An antibody approaching this site on the PH domain-containing protein from Persephonella faced a mixed chemical problem: exposed hydrophobic side chains lay among acidic ones, and covering the former risked stripping water from the latter.

Target: MFVQIDEGVYINSDMVTAVELSVVSSEPYGEIFRWAFYTNAGEKSVFFSKDFDSREEAENWFENIRFMINKG

Starting antibody Fv: VH: QITLKESGPTLVKPTQTLTLTCTFSGFSLSTKMVGVSWIRQPPGKALEWLASIGWNDKKYYNPSLKSRLTVTKDTSKNQVVLTMTNMDPVDTATYYCARIYFLKMAYWGQGTLVTVSS VL: DIQMTQSPSSLSTSVGDRVTITCRASQDVDGLLAWYQQKPGKAPKLLIYDATSQASGVASRFSGSGSGTDFTFTISSLQPEDVATYFCQQYKSSNTTFGQGTKLEIK

Modelled complex:
């Protein structure tokens, strides 16, 4: 099942091997949160979700993604 | 549709002050994580960031040019204004404004060439 | 300040060839790195953001990789319309900086 994780970015949820919350600090904007989706081997093996400006929003977004996948 | 357009003088004499206006549409500077950035490019050379202003009214300036730059915004007019004092022929460049969203600059104006000469 | 060293400064190759351009940051940028295409008289066009993510509407032959301080931009099969100058940009710091550019030409 293809799931949209950012504008123009889709991942095949069946091919995801790991997911982690990636937190990046940037001086002008503070912490930026994004989910890293690791897939099977290939030239591009990691895909990033859209950015979030808070951990809570990132976690809520991920719960919706898990819920949508698990509904099937 | 997001668009930006630079406007202002195309010819400036040395020592004069340059004022450029970025007029944009399709987004608001009151949206969180949104900003507008000014970047210049001398003919045939690399891009150089000048200044940015964000949704939270914070302003950021290139440290090497900070004493010469002022950036302001008018959210109701969808405009951002750059002022650069004491212009010199080495400041001849194409000046761009670009939308920032979560630090990415996906939308740029067409640019305006500013020539500084006597 | 974070300096970006881009190489090569110019490259001439054939249609269908794989093109590789590199950027080295003077310090870790946490993957906050973009690649742009710029054609003469035009504004830069964002191709790759966050080191590896393809921007919307960008052809699949364009890709980015790397981490830490070393980043690579690849065109898997060069097309005639890819003649342009390519720049990297770090946006880890508020003082965002650009590479010097790579001019890509076709033999």
């Amino acid at each position: 099942m293809f799931v949209q994780i950012d504008e123009g970015v889709y991942i095949n949820s069946d091919m995801v091997t790991a997911v982690e919350l990636s937190v990046v600090s940037s001086e002008p904007y503070g912490e930026i949160f994004r989910w890293a989706f690791y897939t099977n081997a290939g030239e591009k093996s990691v895909f990033f979700s859209k950015d979030f400006d808070s951990r809570e929003e990132a976690e809520n977004w991920f719960e919706n993604i898990r819920f949508m996948i698990n509904k099937g | 549709q997001i668009t930006l357009k630079e406007s202002g003088p195309t010819l400036v004499k040395p020592t004069q002050t340059l004022t450029l206006t970025c007029t944009f549409s399709g987004f608001s500077l009151s949206t969180k994580m949104v900003g507008v950035s000014w970047i210049r490019q001398p003919p045939g050379k690399a891009l150089e960031w000048l200044a940015s202003i964000g949704w939270n009214d914070k302003k950021y300036y290139n440290p090497s040019l900070k004493s010469r730059l002022t950036v302001t915004k008018d959210t109701s007019k969808n405009q951002v204004v750059l002022t650069m004092t004491n212009m010199d022929p080495v400041d001849t460049a194409t000046y761009y404004c670009a939308r920032i969203y979560f630090l990415k600059m996906a939308y740029w104006g067409q640019g305006t060439l500013v020539t500084v000469s006597s | 300040d974070i300096q970006m060293t881009q190489s090569p400064s110019s490259l001439s190759t054939s249609v269908g060839d794989r093109v590789t351009i590199t950027c080295r940051a003077s310090q870790d940028v946490d993957g906050l790195l973009a690649w742009y295409q710029q054609k003469p008289g035009k504004a830069p066009k964002l191709l790759i953001y966050d080191a590896t993510s393809q921007a919307s509407g960008v052809a699949s032959r364009f890709s980015g990789s790397g981490s830490g301080t070393d980043f690579t931009f690849t065109i898997s099969s060069l097309q005639p319309e890819d003649v342009a100058t390519y720049f990297c940009q770090q946006y880890k710091s508020s003082n965002t900086t650009f590479g010097q550019g790579t001019k890509l030409e076709i033999k």

Every structure here was computed, and every verdict on binding came from rating a predicted interface, with nothing measured. Numbering is sequential along each chain. Binder residues are marked heavy or light, and the rest are the target's.

At the start, heavy Phe102 lay against Ile32, Asp51, Phe52 and Asp53, while heavy Met33, Ile100 and Leu103 met the target's Tyr29. Heavy Lys32 paired with Asp53, and light Asp50 with Arg34. Each variant was made from, and compared with, the best design so far, the incumbent.

Heavy K104N produced weaker predicted binding. The lysine had formed a salt bridge with Asp51, which neutral asparagine could not replace. Losing a positive charge beside an acidic surface probably hurt, although the variant could not be placed reliably on the target.

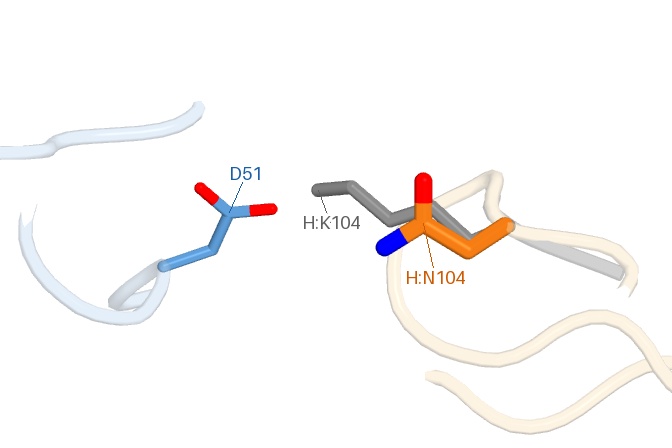
Heavy K104N near Asp51, with the old side chain gray, the new one orange and target residues blue. Throughout, dashed lines are the polar contacts of just the one model drawn; the text goes by what most predictions agree on, which may be fewer bonds.

Heavy M33E with light S53L lowered predicted binding. The methionine had rested on Tyr29 and Asp53, whereas the serine only grazed Lys44 and Phe48. No dependable structure emerged. Repulsion between glutamate and Asp53 was plausible, but neither swap was tested alone.

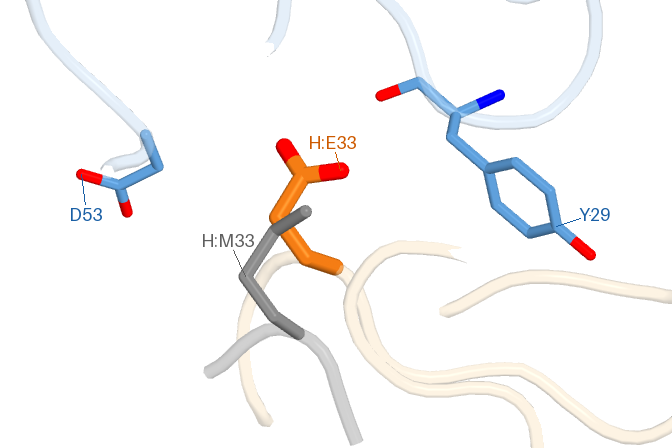
Heavy M33E beside target Tyr29 and Asp53.

The binder bearing heavy M33F and K104Y was predicted to stick worse than the incumbent. Rigid rings replaced the flexible methionine on Tyr29 and Asp53 and the lysine paired with Asp51. The geometry was too uncertain to separate added bulk from lost charge.

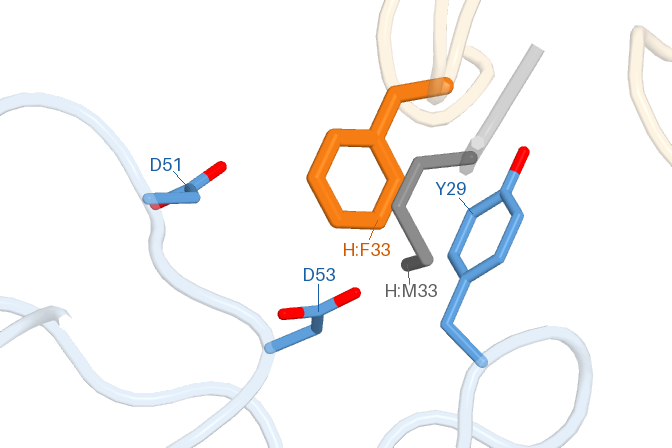
Heavy M33F with target Tyr29, Asp51 and Asp53.

The heavy G54L variant's predicted affinity increased. Glycine had made no lasting contact, while leucine reached Tyr29, presumably covering more of its ring with nonpolar surface. Hydrogen bonds also appeared from the heavy Met33 backbone to Tyr29 and from light Ser94 to Glu27. This variant became the incumbent.

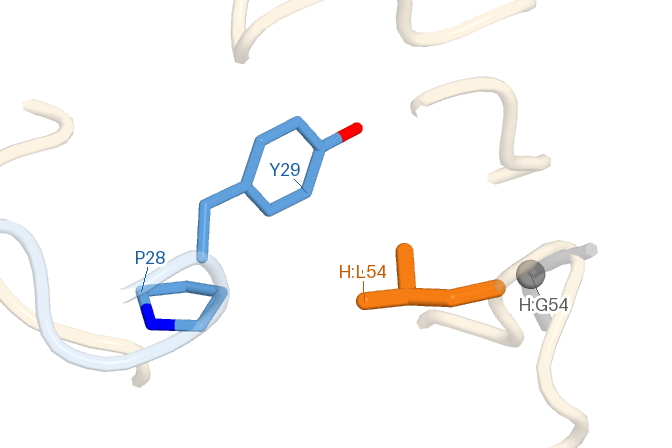
Heavy G54L beside target Pro28 and Tyr29.

The computed interface for light G31I with S56L rated better than the incumbent's. Neither small residue had engaged the target steadily. Isoleucine now settled on hydrophobic Val24 and Phe48, and leucine lay against Glu7. Either addition could have supplied the gain, and both were carried forward.

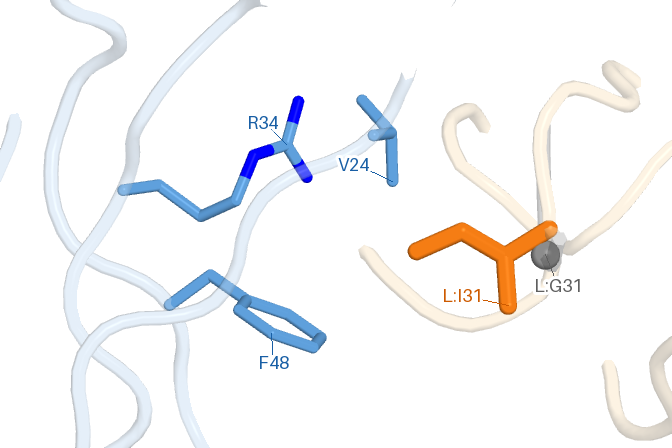
Light G31I with target Val24, Arg34 and Phe48.

Judged against the incumbent, the modelled hold of heavy M33R with F102Y was looser. Arginine kept methionine's contacts, adding a salt bridge to Asp53 and a hydrogen bond to the Tyr29 backbone. Tyrosine kept phenylalanine's neighbours. These contacts did not explain the decline, though burying polar groups can cost more than their new bonds repay.

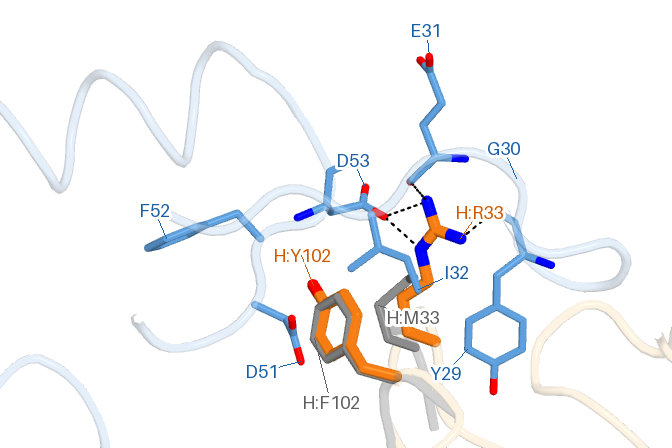
Heavy M33R and F102Y among target Tyr29, Ile32, Asp51, Phe52 and Asp53.

Heavy V34W with Y60A produced weaker predicted binding. Valine had brushed Tyr29, and the larger tryptophan found no stable contact. Alanine gave up tyrosine's packing on Pro28. Aromatic rings sit well against proline, making that loss a reasonable, though unproven, explanation.

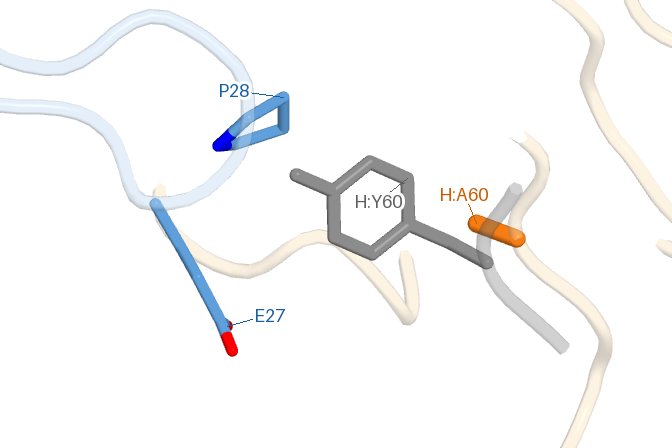
Heavy Y60A near target Glu27 and Pro28.

Light L56Y with K92L lowered computed binding. Tyrosine still met Glu7 and also reached Gly8. At light 92, leucine preserved the backbone-to-backbone hydrogen bond with Glu27 but lost lysine's bond to the Ser25 backbone. A hydrocarbon side chain cannot donate such a bond, which may have contributed.

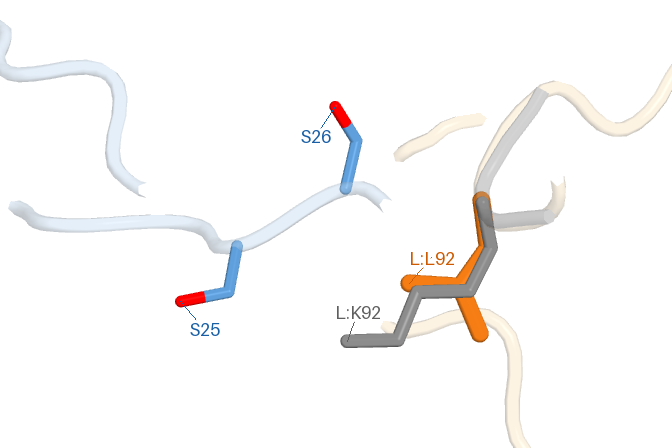
Light K92L beside target Ser25 and Ser26.

The binder bearing heavy F102M was predicted to stick far worse than the incumbent. Methionine still touched Asp51 and Phe52, but no longer Ile32 or Asp53. This isolated swap suggested that a broad, flat ring spanned the patch as a thin, flexible chain could not.

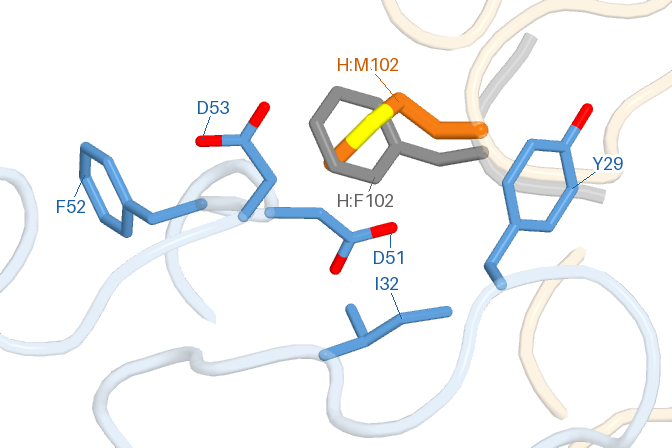
Heavy F102M with target Ile32, Asp51, Phe52 and Asp53.

With heavy L103I and light Y91L, predicted affinity increased. Isoleucine stayed on Tyr29 and Ile32 while leaving Ser26 and Pro28. Light Leu91 hydrogen-bonded through its backbone to Ser26, which tyrosine had scarcely reached. The heavy Phe102 backbone gained a bond to Tyr29, although heavy Lys104 lost its bridge to Asp51. Better seating of the loops perhaps outweighed the losses. Both swaps entered the incumbent.

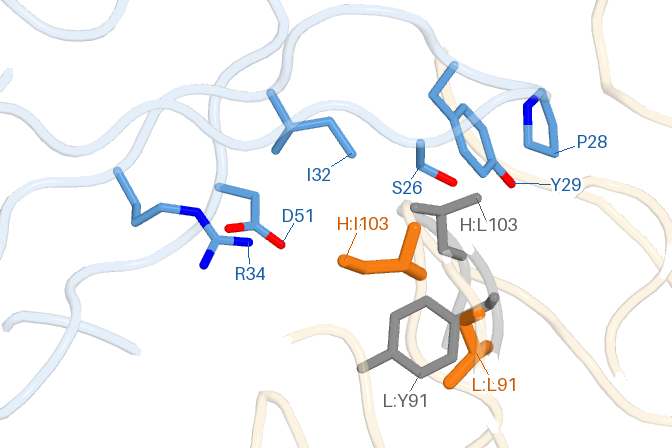
Heavy L103I and light Y91L among target Ser26, Pro28, Tyr29 and Ile32.

The computed interface for heavy M33Y with light S53A rated far worse. Locally, tyrosine retained methionine's packing and added a hydrogen bond to Asp53, while alanine met Phe48. Elsewhere some packing was gained, but heavy Lys32 stopped resting on Asp53 and light Leu91 lost its bond to Ser26. The swaps may have shifted the wider fit.

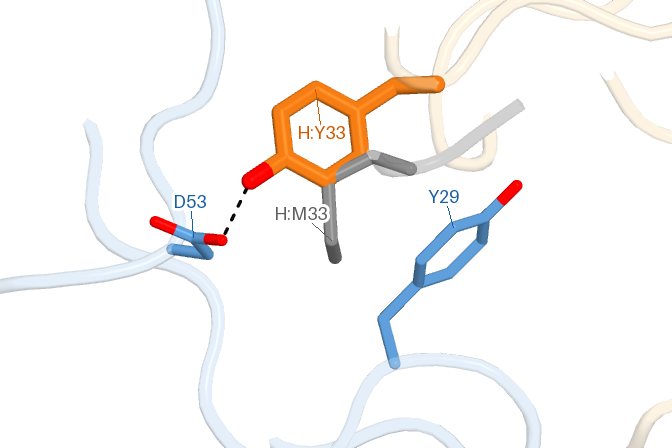
Heavy M33Y beside target Tyr29 and Asp53.

The light Y49H variant's modelled hold was neither appreciably firmer nor looser. This framework tyrosine had by then only skimmed Asp6 and Val9, and histidine made no persistent contact, so apparently little was at stake. The incumbent kept its tyrosine.

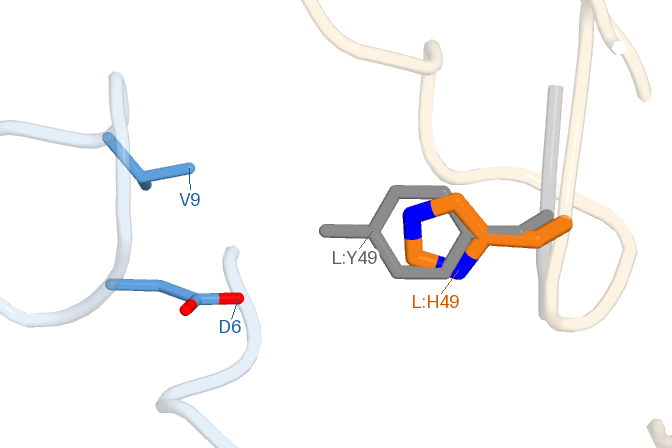
Light Y49H near target Asp6 and Val9.

Heavy F102Y with light L56S produced weaker predicted binding. Tyrosine preserved phenylalanine's contacts and added a hydrogen bond to the Asp53 backbone, while serine surrendered most of the contact with Glu7. Lost packing or a poorly accommodated hydroxyl could have been responsible, since this tyrosine again arrived with a second swap.

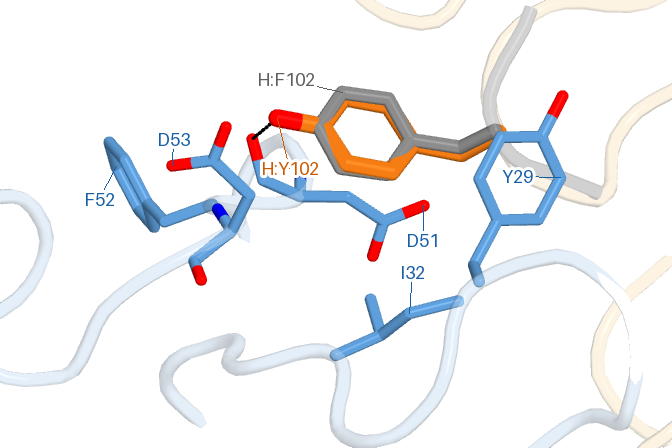
Heavy F102Y with target Tyr29, Ile32, Asp51, Phe52 and Asp53.

Heavy F102R with light S94Y sharply lowered predicted binding. Arginine paired with Asp53 and bonded to the Asp51 backbone, but abandoned Ile32 and Phe52. Tyrosine lost serine's side-chain hydrogen bond to Glu27, and heavy Lys32 ceased packing against Asp53. Complementary charge seemed poor compensation for these losses.

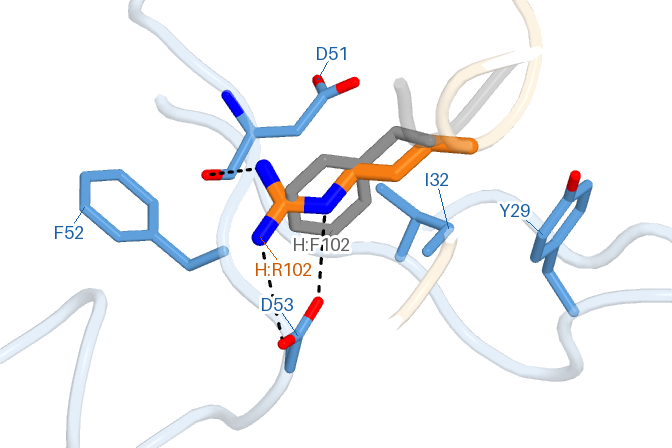
Heavy F102R among target Ile32, Asp51, Phe52 and Asp53.

The binder bearing heavy F102H and light D50Q was expected to stick far worse than the incumbent. Histidine hydrogen-bonded to Asp53 but lost Phe52 and the backbone bond to Tyr29. Glutamine removed a negative charge near Asp51, yet exchanged the Arg34 salt bridge for a hydrogen bond and packing. Heavy Lys32 and Met33 also let go of the target's Asp53. Together these losses presumably outweighed new contacts with Tyr29 and Ser26.

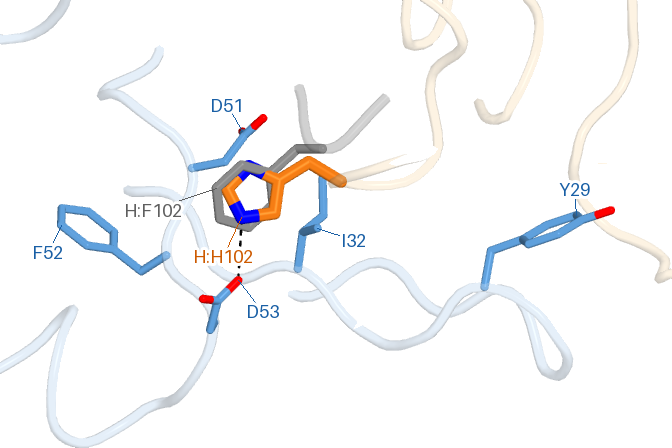
Heavy F102H with target Tyr29, Ile32, Asp51, Phe52 and Asp53.

With light L32R and S94L, predicted affinity decreased greatly. Light Leu32 had covered Val24 and Ser26, and the light Ser94 hydroxyl had bonded to Glu27. No trustworthy arrangement was obtained, so the explanation remained an inference: charge entered a largely nonpolar contact while a polar contact lost its donor.

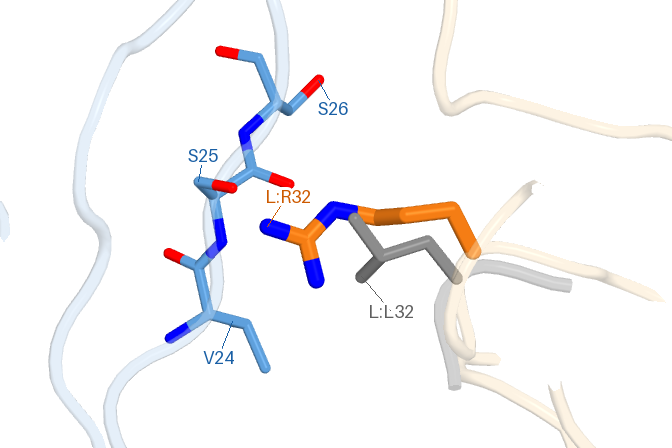
Light L32R beside target Val24, Ser25 and Ser26.

The computed interface for heavy F102V with light S94T rated worse than the incumbent's. Valine met Tyr29, Ile32 and Asp51 but missed Phe52 and Asp53. Threonine retained the bonds to Glu27 but left Pro28. Heavy Met33 and Ile103 also lost their packing on the target's Tyr29, the methionine now meeting Phe52. That rearrangement probably covered the site less well.

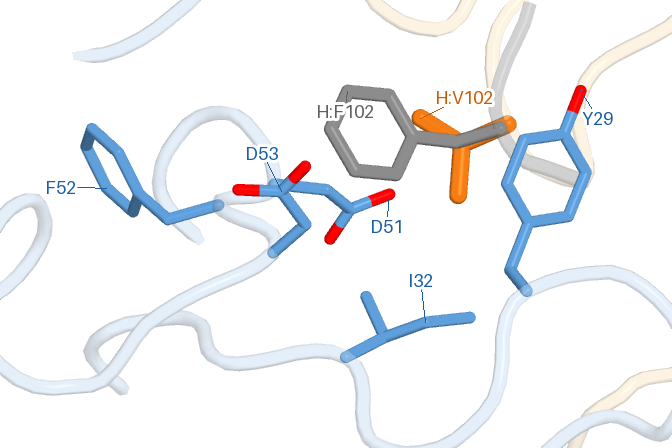
Heavy F102V among target Tyr29, Ile32, Asp51, Phe52 and Asp53.

The best design overall carried heavy G54L and L103I with light G31I, S56L and Y91L. Its predicted binding was far better than the start's, and its interface was modelled with moderate confidence.

Final sequence: VH: QITLKESGPTLVKPTQTLTLTCTFSGFSLSTKMVGVSWIRQPPGKALEWLASILWNDKKYYNPSLKSRLTVTKDTSKNQVVLTMTNMDPVDTATYYCARIYFIKMAYWGQGTLVTVSS VL: DIQMTQSPSSLSTSVGDRVTITCRASQDVDILLAWYQQKPGKAPKLLIYDATSQALGVASRFSGSGSGTDFTFTISSLQPEDVATYFCQQLKSSNTTFGQGTKLEIK

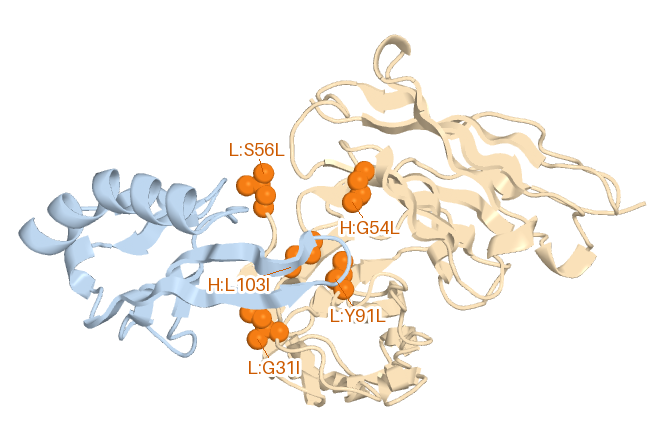
The final complex, with the target pale blue, the binder pale orange and side chains differing from the start as orange spheres.

The predictions favored a hydrophobic centre. Phenylalanine at heavy 102 spanned Ile32 and Asp51 through Asp53, while heavy Met33, Leu54, Trp55 and Ile103 surrounded the target's Tyr29, and heavy Tyr60 covered Pro28. Aliphatic side chains at light 31, 32 and 56 extended the packing to Val24, Phe48 and Glu7, although several of these preferences rested on paired swaps.

Around that centre, the favored design placed heavy Lys32 by Asp53, heavy Lys104 now by Asp6, and light Asp50 by Arg34. The light Leu91 backbone, light Lys92 and light Ser94 hydrogen-bonded along the target from Ser25 to Glu27. The predictions argued against replacing heavy Phe102, putting charges or rings at heavy 33, or removing the charge at heavy 104, and generally against trading fitted nonpolar packing for an extra polar bond.